# A nanobody against a RelE family toxin from Rothia nasimurium

The helical face of this type II toxin-antitoxin system RelE family toxin from Rothia nasimurium mixes leucines with acidic and basic side chains. A binder has to cover greasy surface without stranding the charges beside it. The structures below were predictions, and every binding outcome was computed from them rather than measured.

Target sequence: MAYKVTLSRQAEKFLDRLLVGDRNSALDIHRALKELAENPRPIGSQKLEGSKNSYRIKVKVYRVLYRIDGDRIVVEVFKIGHRREVYRGL

Starting nanobody (VHH): QVQLVESGGGLVQAGGSLRLSCAASGSIADALFMGWYRQAPGKQRELVAAIISGRPPQYADSVKGRFTLSRDNAKNTVYLQMNSLKPEDTAVYYCNVVDDDDYWGQGTQVTVSS

A model of the two together, with the target as the first chain:
Amino acid sequence: MAYKVTLSRQAEKFLDRLLVGDRNSALDIHRALKELAENPRPIGSQKLEGSKNSYRIKVKVYRVLYRIDGDRIVVEVFKIGHRREVYRGL
Amino acid sequence: QVQLVESGGGLVQAGGSLRLSCAASGSIADALFMGWYRQAPGKQRELVAAIISGRPPQYADSVKGRFTLSRDNAKNTVYLQMNSLKPEDTAVYYCNVVDDDDYWGQGTQVTVSS
Repeated sequence: MAYKVTLSRQAEKFLDRLLVGDRNSALDIHRALKELAENPRPIGSQKLEGSKNSYRIKVKVYRVLYRIDGDRIVVEVFKIGHRREVYRGL
Repeated sequence: QVQLVESGGGLVQAGGSLRLSCAASGSIADALFMGWYRQAPGKQRELVAAIISGRPPQYADSVKGRFTLSRDNAKNTVYLQMNSLKPEDTAVYYCNVVDDDDYWGQGTQVTVSS
């Protein structure tokens, strides 16, 4: 059963800018998001420390932070960013 | 293994309209990315409009409200409706489709005269 993948406003804006500045990485991230729809806990995903249902996947130097809502069959991508910056304010 | 053929370009007066078509030789229904880039002489290729799987179409700020991206999966065709054309829209327009591989058309010239 495929999950619905939703993006926060920050994640959408980040990907839109990345598509202009680093197209190949933007496409790799979009491929990873498509994979999350089929399997929200792929090999290499890691639960965020201290979170209830938050996870991250790695795509090159970038990180995709997301939550899984199994009851609604939704993956909520709440932040995408560079590994050095994405965890700030969490 | 997928070939893309653009059509619909040409010469048009400012304020006019054109509809670009991009016919694919294979299915585009499951493509990750479908869209249009353009390149004016002496400038870098820039994104004009794109459909990314699971998201509504996005547009460059310079074309928002004037251009509309659509697709017809049964015909394996992507369209770019261009209204209220300006001389600044003059460029070669390239169709781009991405699935496992990255496919580009050879381009179609759009020239907008004042």

Numbering is sequential along each chain, without an antibody scheme. Initially the binder's CDR1 loop met target Leu19, Leu27, His30, Arg31 and Lys34, its CDR2 reached Asp16 and His30, and its CDR3 and framework gathered around Arg23. A script chose substitutions in the binder, and each design was compared with the best so far, the incumbent.

## Asp30 to Gly, Asn96 to Gly and Asp99 to Ser

This design ranked far lower than the starting nanobody and gave no reliable pose. Binder Asp30 had made a backbone hydrogen bond to target Lys34, Asn96 had hydrogen-bonded to Arg23, and Asp99 had grazed Arg31. A lost bond or looser, glycine-rich loops could have been responsible, but the substitutions were not separated.

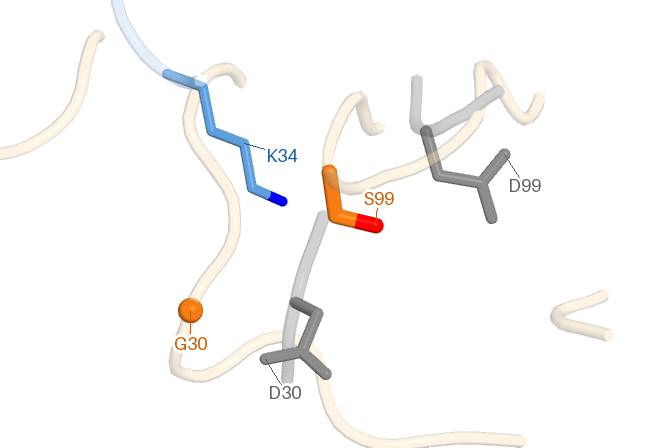
Asp30 to Gly and Asp99 to Ser with target Lys34, showing old side chains in gray, new ones in orange and target residues in blue. Only one of the repeated predictions is pictured each time, with dashes for its possible hydrogen bonds; some don't hold up in repeat predictions, and the text doesn't count them.

## Arg55 to Lys

Lysine at this CDR2 position was predicted to diminish binding. Arg55 had formed a salt bridge with target Asp16, whereas the lysine design could not be placed with confidence. Charge alone seemed insufficient, perhaps because arginine reaches farther and offers more hydrogen bonds.

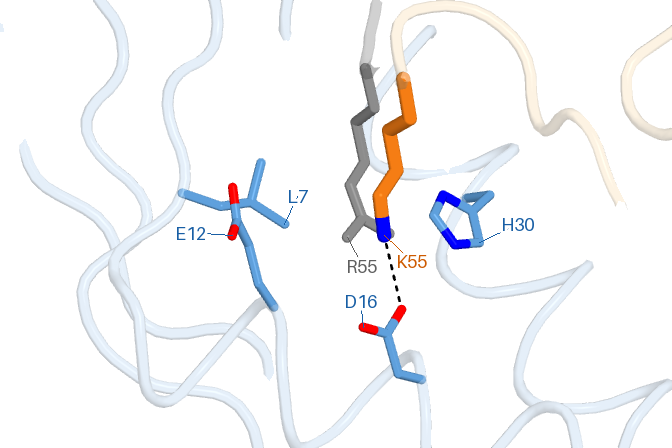
Arg55 to Lys with target Leu7, Glu12, Asp16 and His30.

## Asp99 to Tyr

With tyrosine in CDR3, the design ranked about level with the incumbent. A glancing contact with target Arg31 became a backbone hydrogen bond, and binder Leu32 gained contact with target Leu27. These additions brought no evident benefit, and the starting sequence stayed.

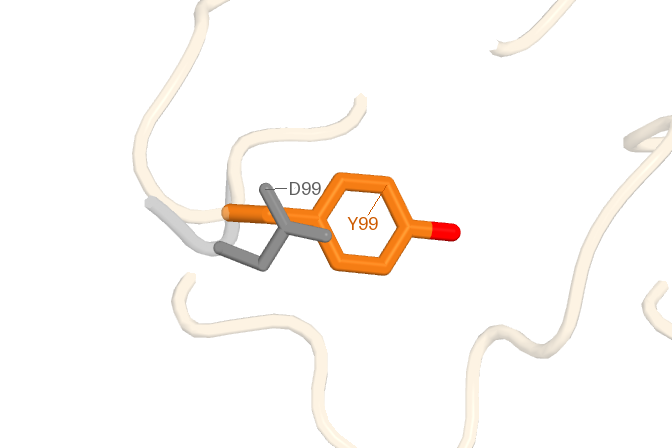
Asp99 to Tyr, with no target residue near enough to draw.

## Phe33 to Trp

The tryptophan design was expected to be a much weaker binder. Phe33 in CDR1 had rested against target Leu19 and Leu27, and no dependable pose emerged without it. The larger indole may not have fitted over these leucines.

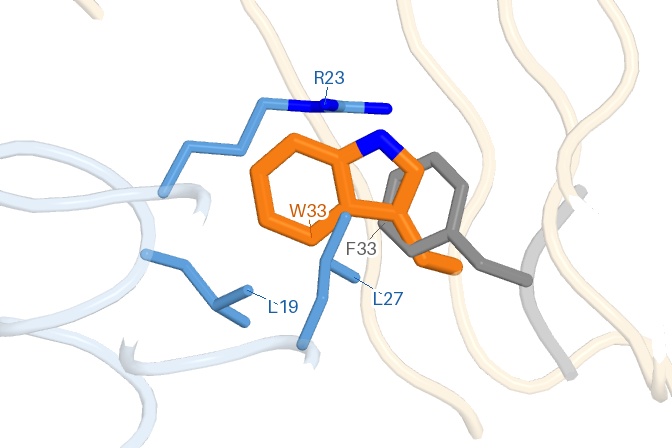
Phe33 to Trp with target Leu19, Arg23 and Leu27.

## Phe33 to Glu, Asp100 to Gln and Asp102 to Gly

This combination scored far below the incumbent, with its placement unresolved. It put a charge where binder Phe33 had covered target leucines, removed the carboxylate of Asp102 that paired with target Arg23, and altered Asp100, which had only brushed Arg31. Either of the first two was a plausible cost, though neither was isolated.

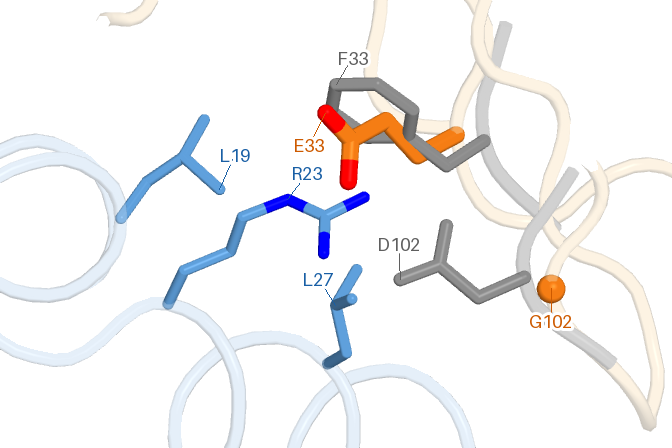
Phe33 to Glu and Asp102 to Gly with target Leu19, Arg23 and Leu27.

## Ile52 to Leu

Exchanging these isomers in CDR2 was predicted to boost binding greatly. Isoleucine had touched only target His30, while leucine also reached Leu15, Leu19 and Leu27. Branching one carbon farther from the backbone apparently suited this hydrophobic patch.

Other contacts shifted too. Binder Leu32 traded target His30 for Lys34, Phe33 gained Arg23, and framework Leu47 gained Val20. Hydrogen bonds from binder Asp30 to target Lys34 and from Tyr37 to Arg23 disappeared. This design became the incumbent.

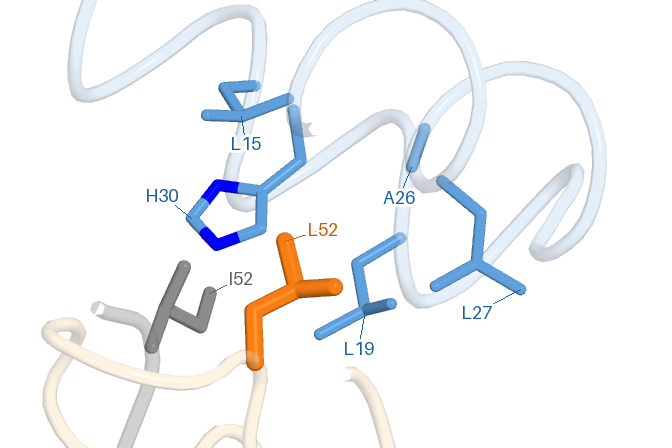
Ile52 to Leu with target Leu15, Leu19, Ala26, Leu27 and His30.

## Pro56 to Asn, Asp99 to Leu and Asp102 to Glu

The design ranked higher, and all three substitutions were carried forward. Binder Glu102 kept the salt bridge to target Arg23, Leu99 lacked the backbone hydrogen bond that Asp99 now made to Arg31, and position 56 had no stable target contact before or after. The contacts did not explain the gain.

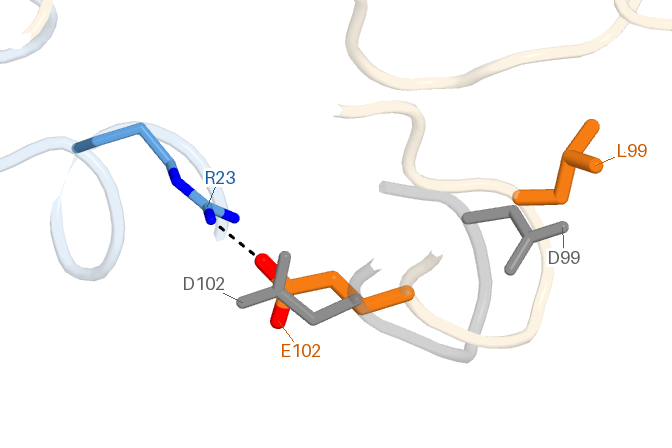
Asp102 to Glu and Asp99 to Leu with target Arg23.

## Tyr59 to Phe

Removing this CDR2 hydroxyl left predicted binding essentially unchanged. Either ring only skimmed target Val20, suggesting that the hydroxyl contributed little. Tyr59 was retained.

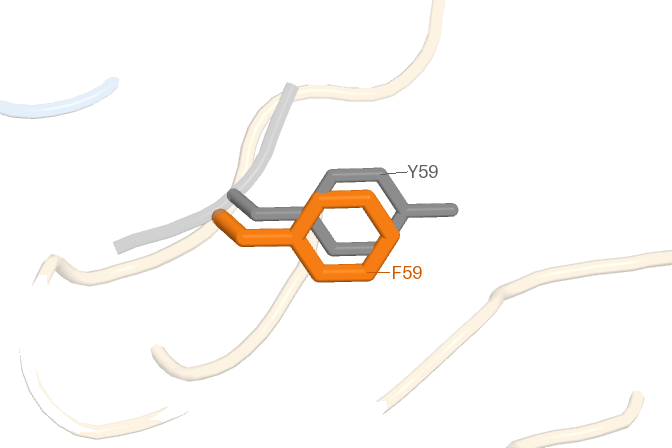
Tyr59 to Phe, with no target residue within drawing distance.

## Leu52 to Tyr

Tyrosine ranked far lower than the incumbent's leucine. Leu52 had nestled among target Leu15, Leu19, Leu27 and His30, but the new design had no trustworthy pose. A bulky ring with a polar tip probably suited that greasy space poorly.

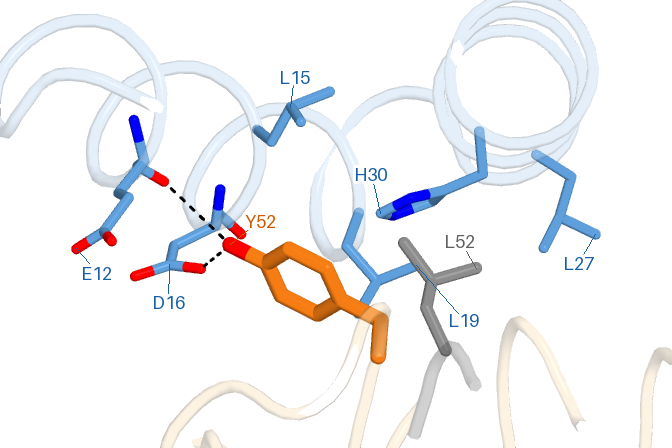
Leu52 to Tyr with target residues including Leu15, Leu19, Leu27 and His30.

## Arg55 to Gly

Deleting this side chain was predicted to diminish binding sharply. Arginine had paired with target Asp16 and leaned on His30, while glycine held no lasting contact. Binder Ser53 also lost a hydrogen bond to target His30, and Leu32 lost Lys34, so the arginine may have steadied the surrounding interface.

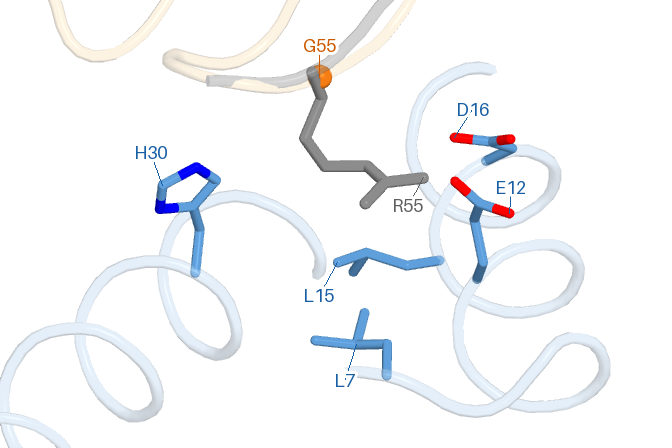
Arg55 to Gly with target residues including Glu12, Asp16 and His30.

## Leu32 to Trp

This CDR1 substitution scored well below the incumbent, a large drop. Leucine had lain across target Leu27, His30, Arg31 and Lys34, whereas tryptophan kept only His30 and Lys34. Binder Ser53 again lost a hydrogen bond to target His30. The bigger ring seemed to disturb the fit along the helix.

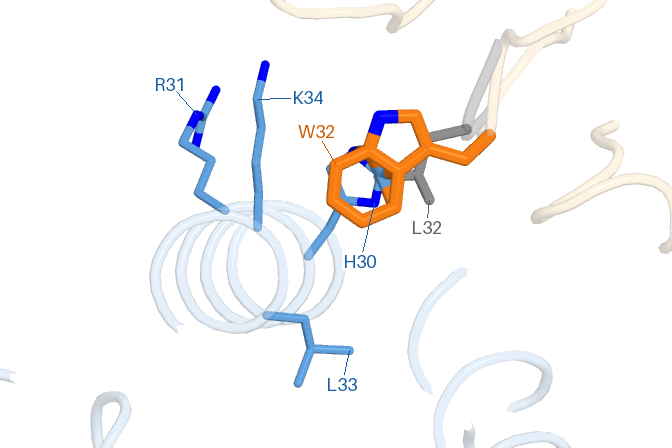
Leu32 to Trp with target His30, Arg31, Leu33 and Lys34, the old binder laid onto the new pose.

## Ser53 to Leu

A much weaker binder was expected from this CDR2 substitution. The backbone hydrogen bond to target His30 survived, but serine's side-chain bond vanished, and binder Leu32 lost contact with target Lys34. The position appeared to need a polar group.

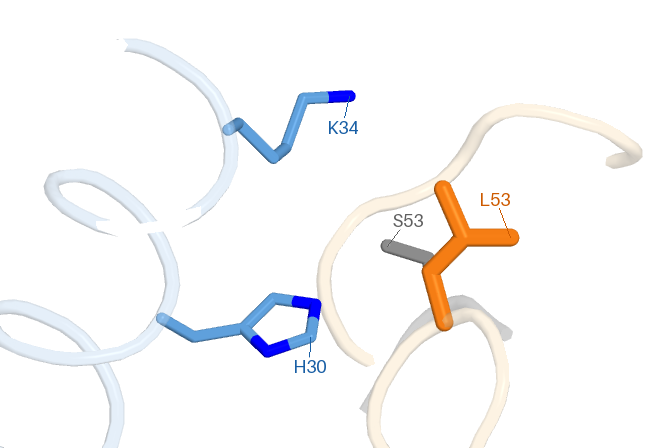
Ser53 to Leu with target His30 and Lys34.

## Ser53 to Glu

Glutamate scored above serine and entered the incumbent. It gave up the backbone hydrogen bond to target His30, but its side chain hydrogen-bonded to that histidine, lay against it and formed a salt bridge with Lys34. A long acidic side chain could apparently serve both target residues at once.

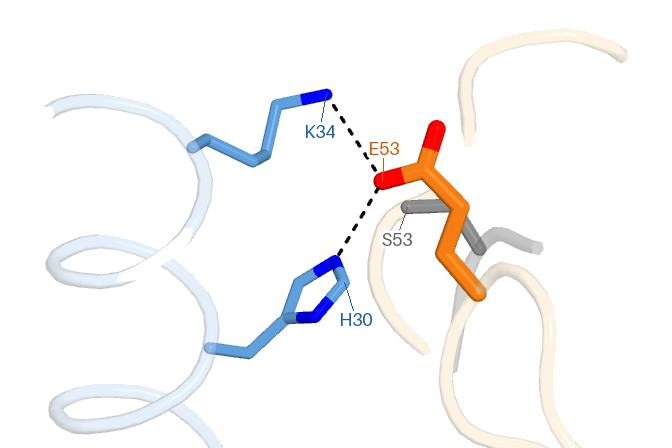
Ser53 to Glu with target His30 and Lys34.

## Asp100 to Glu

Lengthening this CDR3 acid made no clear difference to the ranking. Neither side chain engaged the target consistently, and Asp100 stayed.

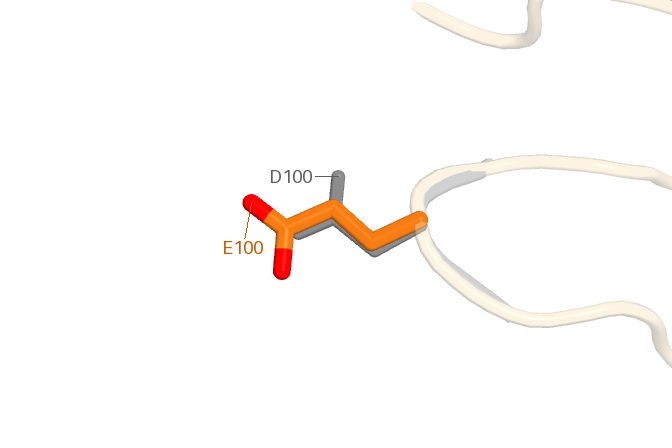
Asp100 to Glu, with no target residue close enough to show.

## Asp101 to Asn

The neutral amide scored about the same as the incumbent and was not adopted. This CDR3 position lacked a persistent target contact in both forms, which probably made its charge unimportant.

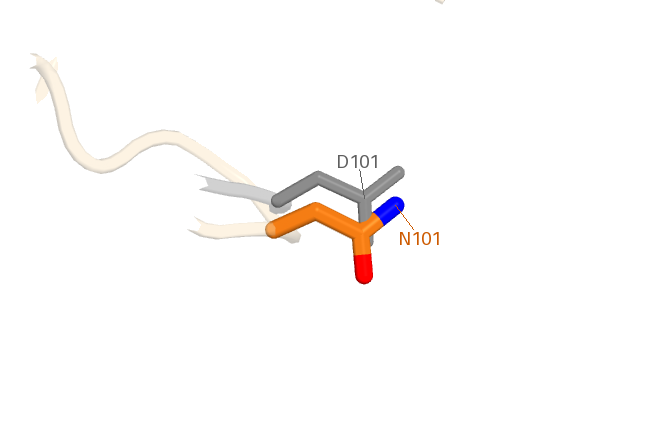
Asp101 to Asn, with no target residue near enough to appear.

## Leu52 to Ile

Restoring isoleucine was predicted to diminish binding. It still touched target Leu19, Leu27 and His30, but exchanged Leu15 for Ala26. Binder Glu53 no longer lay against target His30, and Arg55 lost the salt bridge to Glu12 that it made in the incumbent. Leucine's shape thus seemed to help position its CDR2 neighbours as well.

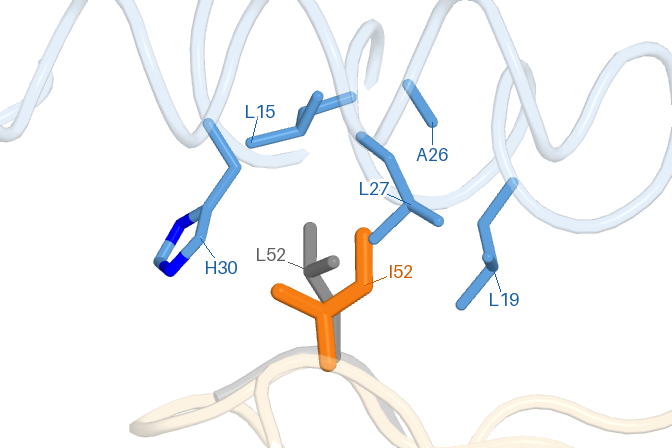
Leu52 to Ile with target Leu15, Leu19, Ala26, Leu27 and His30.

## Leu52 to Ile, Arg55 to Lys and Tyr59 to Phe

Together these ranked far lower, and no convincing pose was found. The design changed both the leucine in the target's hydrophobic patch and the arginine bridging target Glu12 and Asp16. Each had been costly to replace this way alone, while the peripheral Tyr59 to Phe had been neutral, so the first two probably compounded.

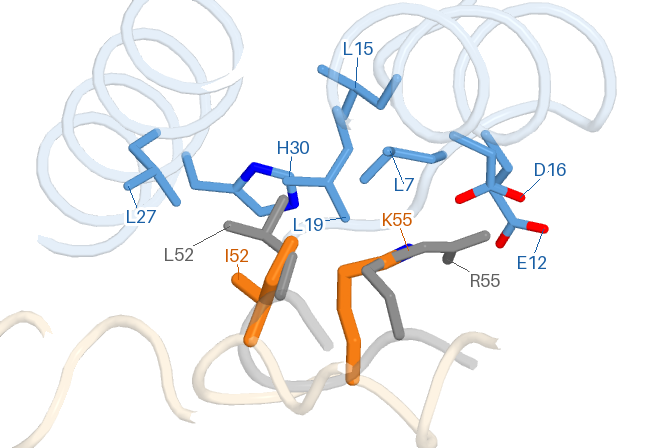
Leu52 to Ile and Arg55 to Lys with target residues including Glu12, Leu15, Asp16 and Leu19.

## Ala50 to Ser, Leu52 to Phe and Glu53 to Asp

This CDR2 combination was expected to be a far weaker binder. Ser50 scarcely reached target Leu19, which alanine had contacted. Phe52 missed Leu15, and the shorter Asp53 kept Lys34 but lost His30. Binder Arg55 also lost target Glu12, and Phe33 lost Arg23. New contacts from binder Leu32 to target His30 and from Leu47 to Leu19 did not compensate, and no single substitution could be blamed.

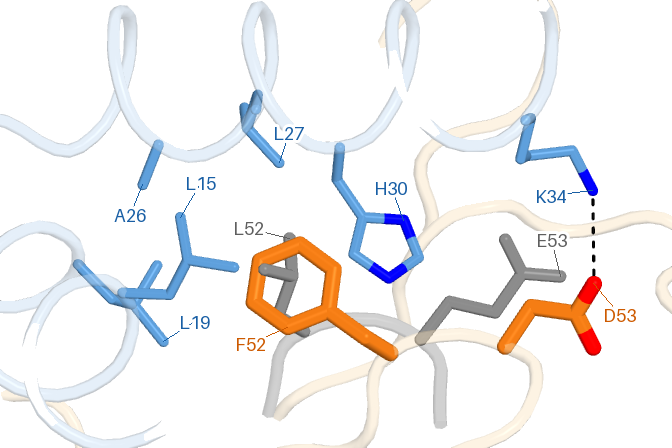
Leu52 to Phe and Glu53 to Asp with target residues including Leu15, Leu19, His30 and Lys34.

## The final design

The best design combined Ile52 to Leu, Ser53 to Glu, Pro56 to Asn, Asp99 to Leu and Asp102 to Glu. It ranked far higher than the start, with a confidently predicted interface.

Final sequence: QVQLVESGGGLVQAGGSLRLSCAASGSIADALFMGWYRQAPGKQRELVAAILEGRNPQYADSVKGRFTLSRDNAKNTVYLQMNSLKPEDTAVYYCNVVLDDEYWGQGTQVTVSS

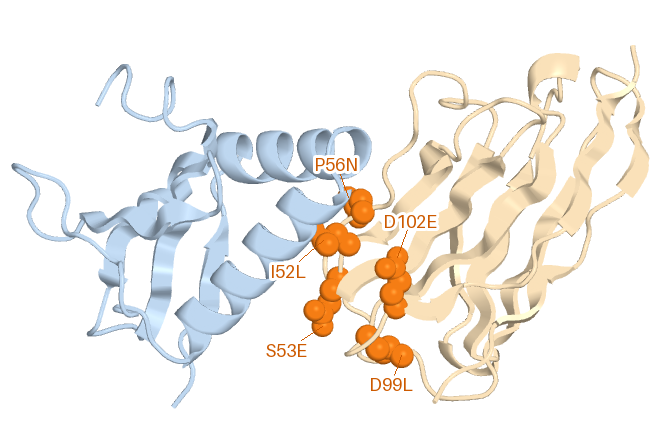
The final complex, target pale blue and binder pale orange, with side chains that differ from the start as orange spheres.

## What this target wants

The predictions favored closely fitted hydrophobic side chains flanked by complementary charges. Binder Leu52 covered target Leu15, Leu19, Leu27 and His30, with Phe33 and Ala50 also on Leu19 and Leu32 along Arg31 and Lys34. On one flank, binder Arg55 paired with target Glu12 and Asp16. On the other, Glu53 engaged His30 and Lys34. Binder Asn96 and Glu102 held target Arg23, although neither was tested alone.

The predictions disfavored tryptophan at binder positions 32 and 33, tyrosine or isoleucine at 52, leucine at 53, and lysine or glycine at 55. Positions 59 and 99 to 101 tolerated the single substitutions tried. Elsewhere, even conservative swaps mattered, and the predictions favored the right shape and reach as well as the right charge.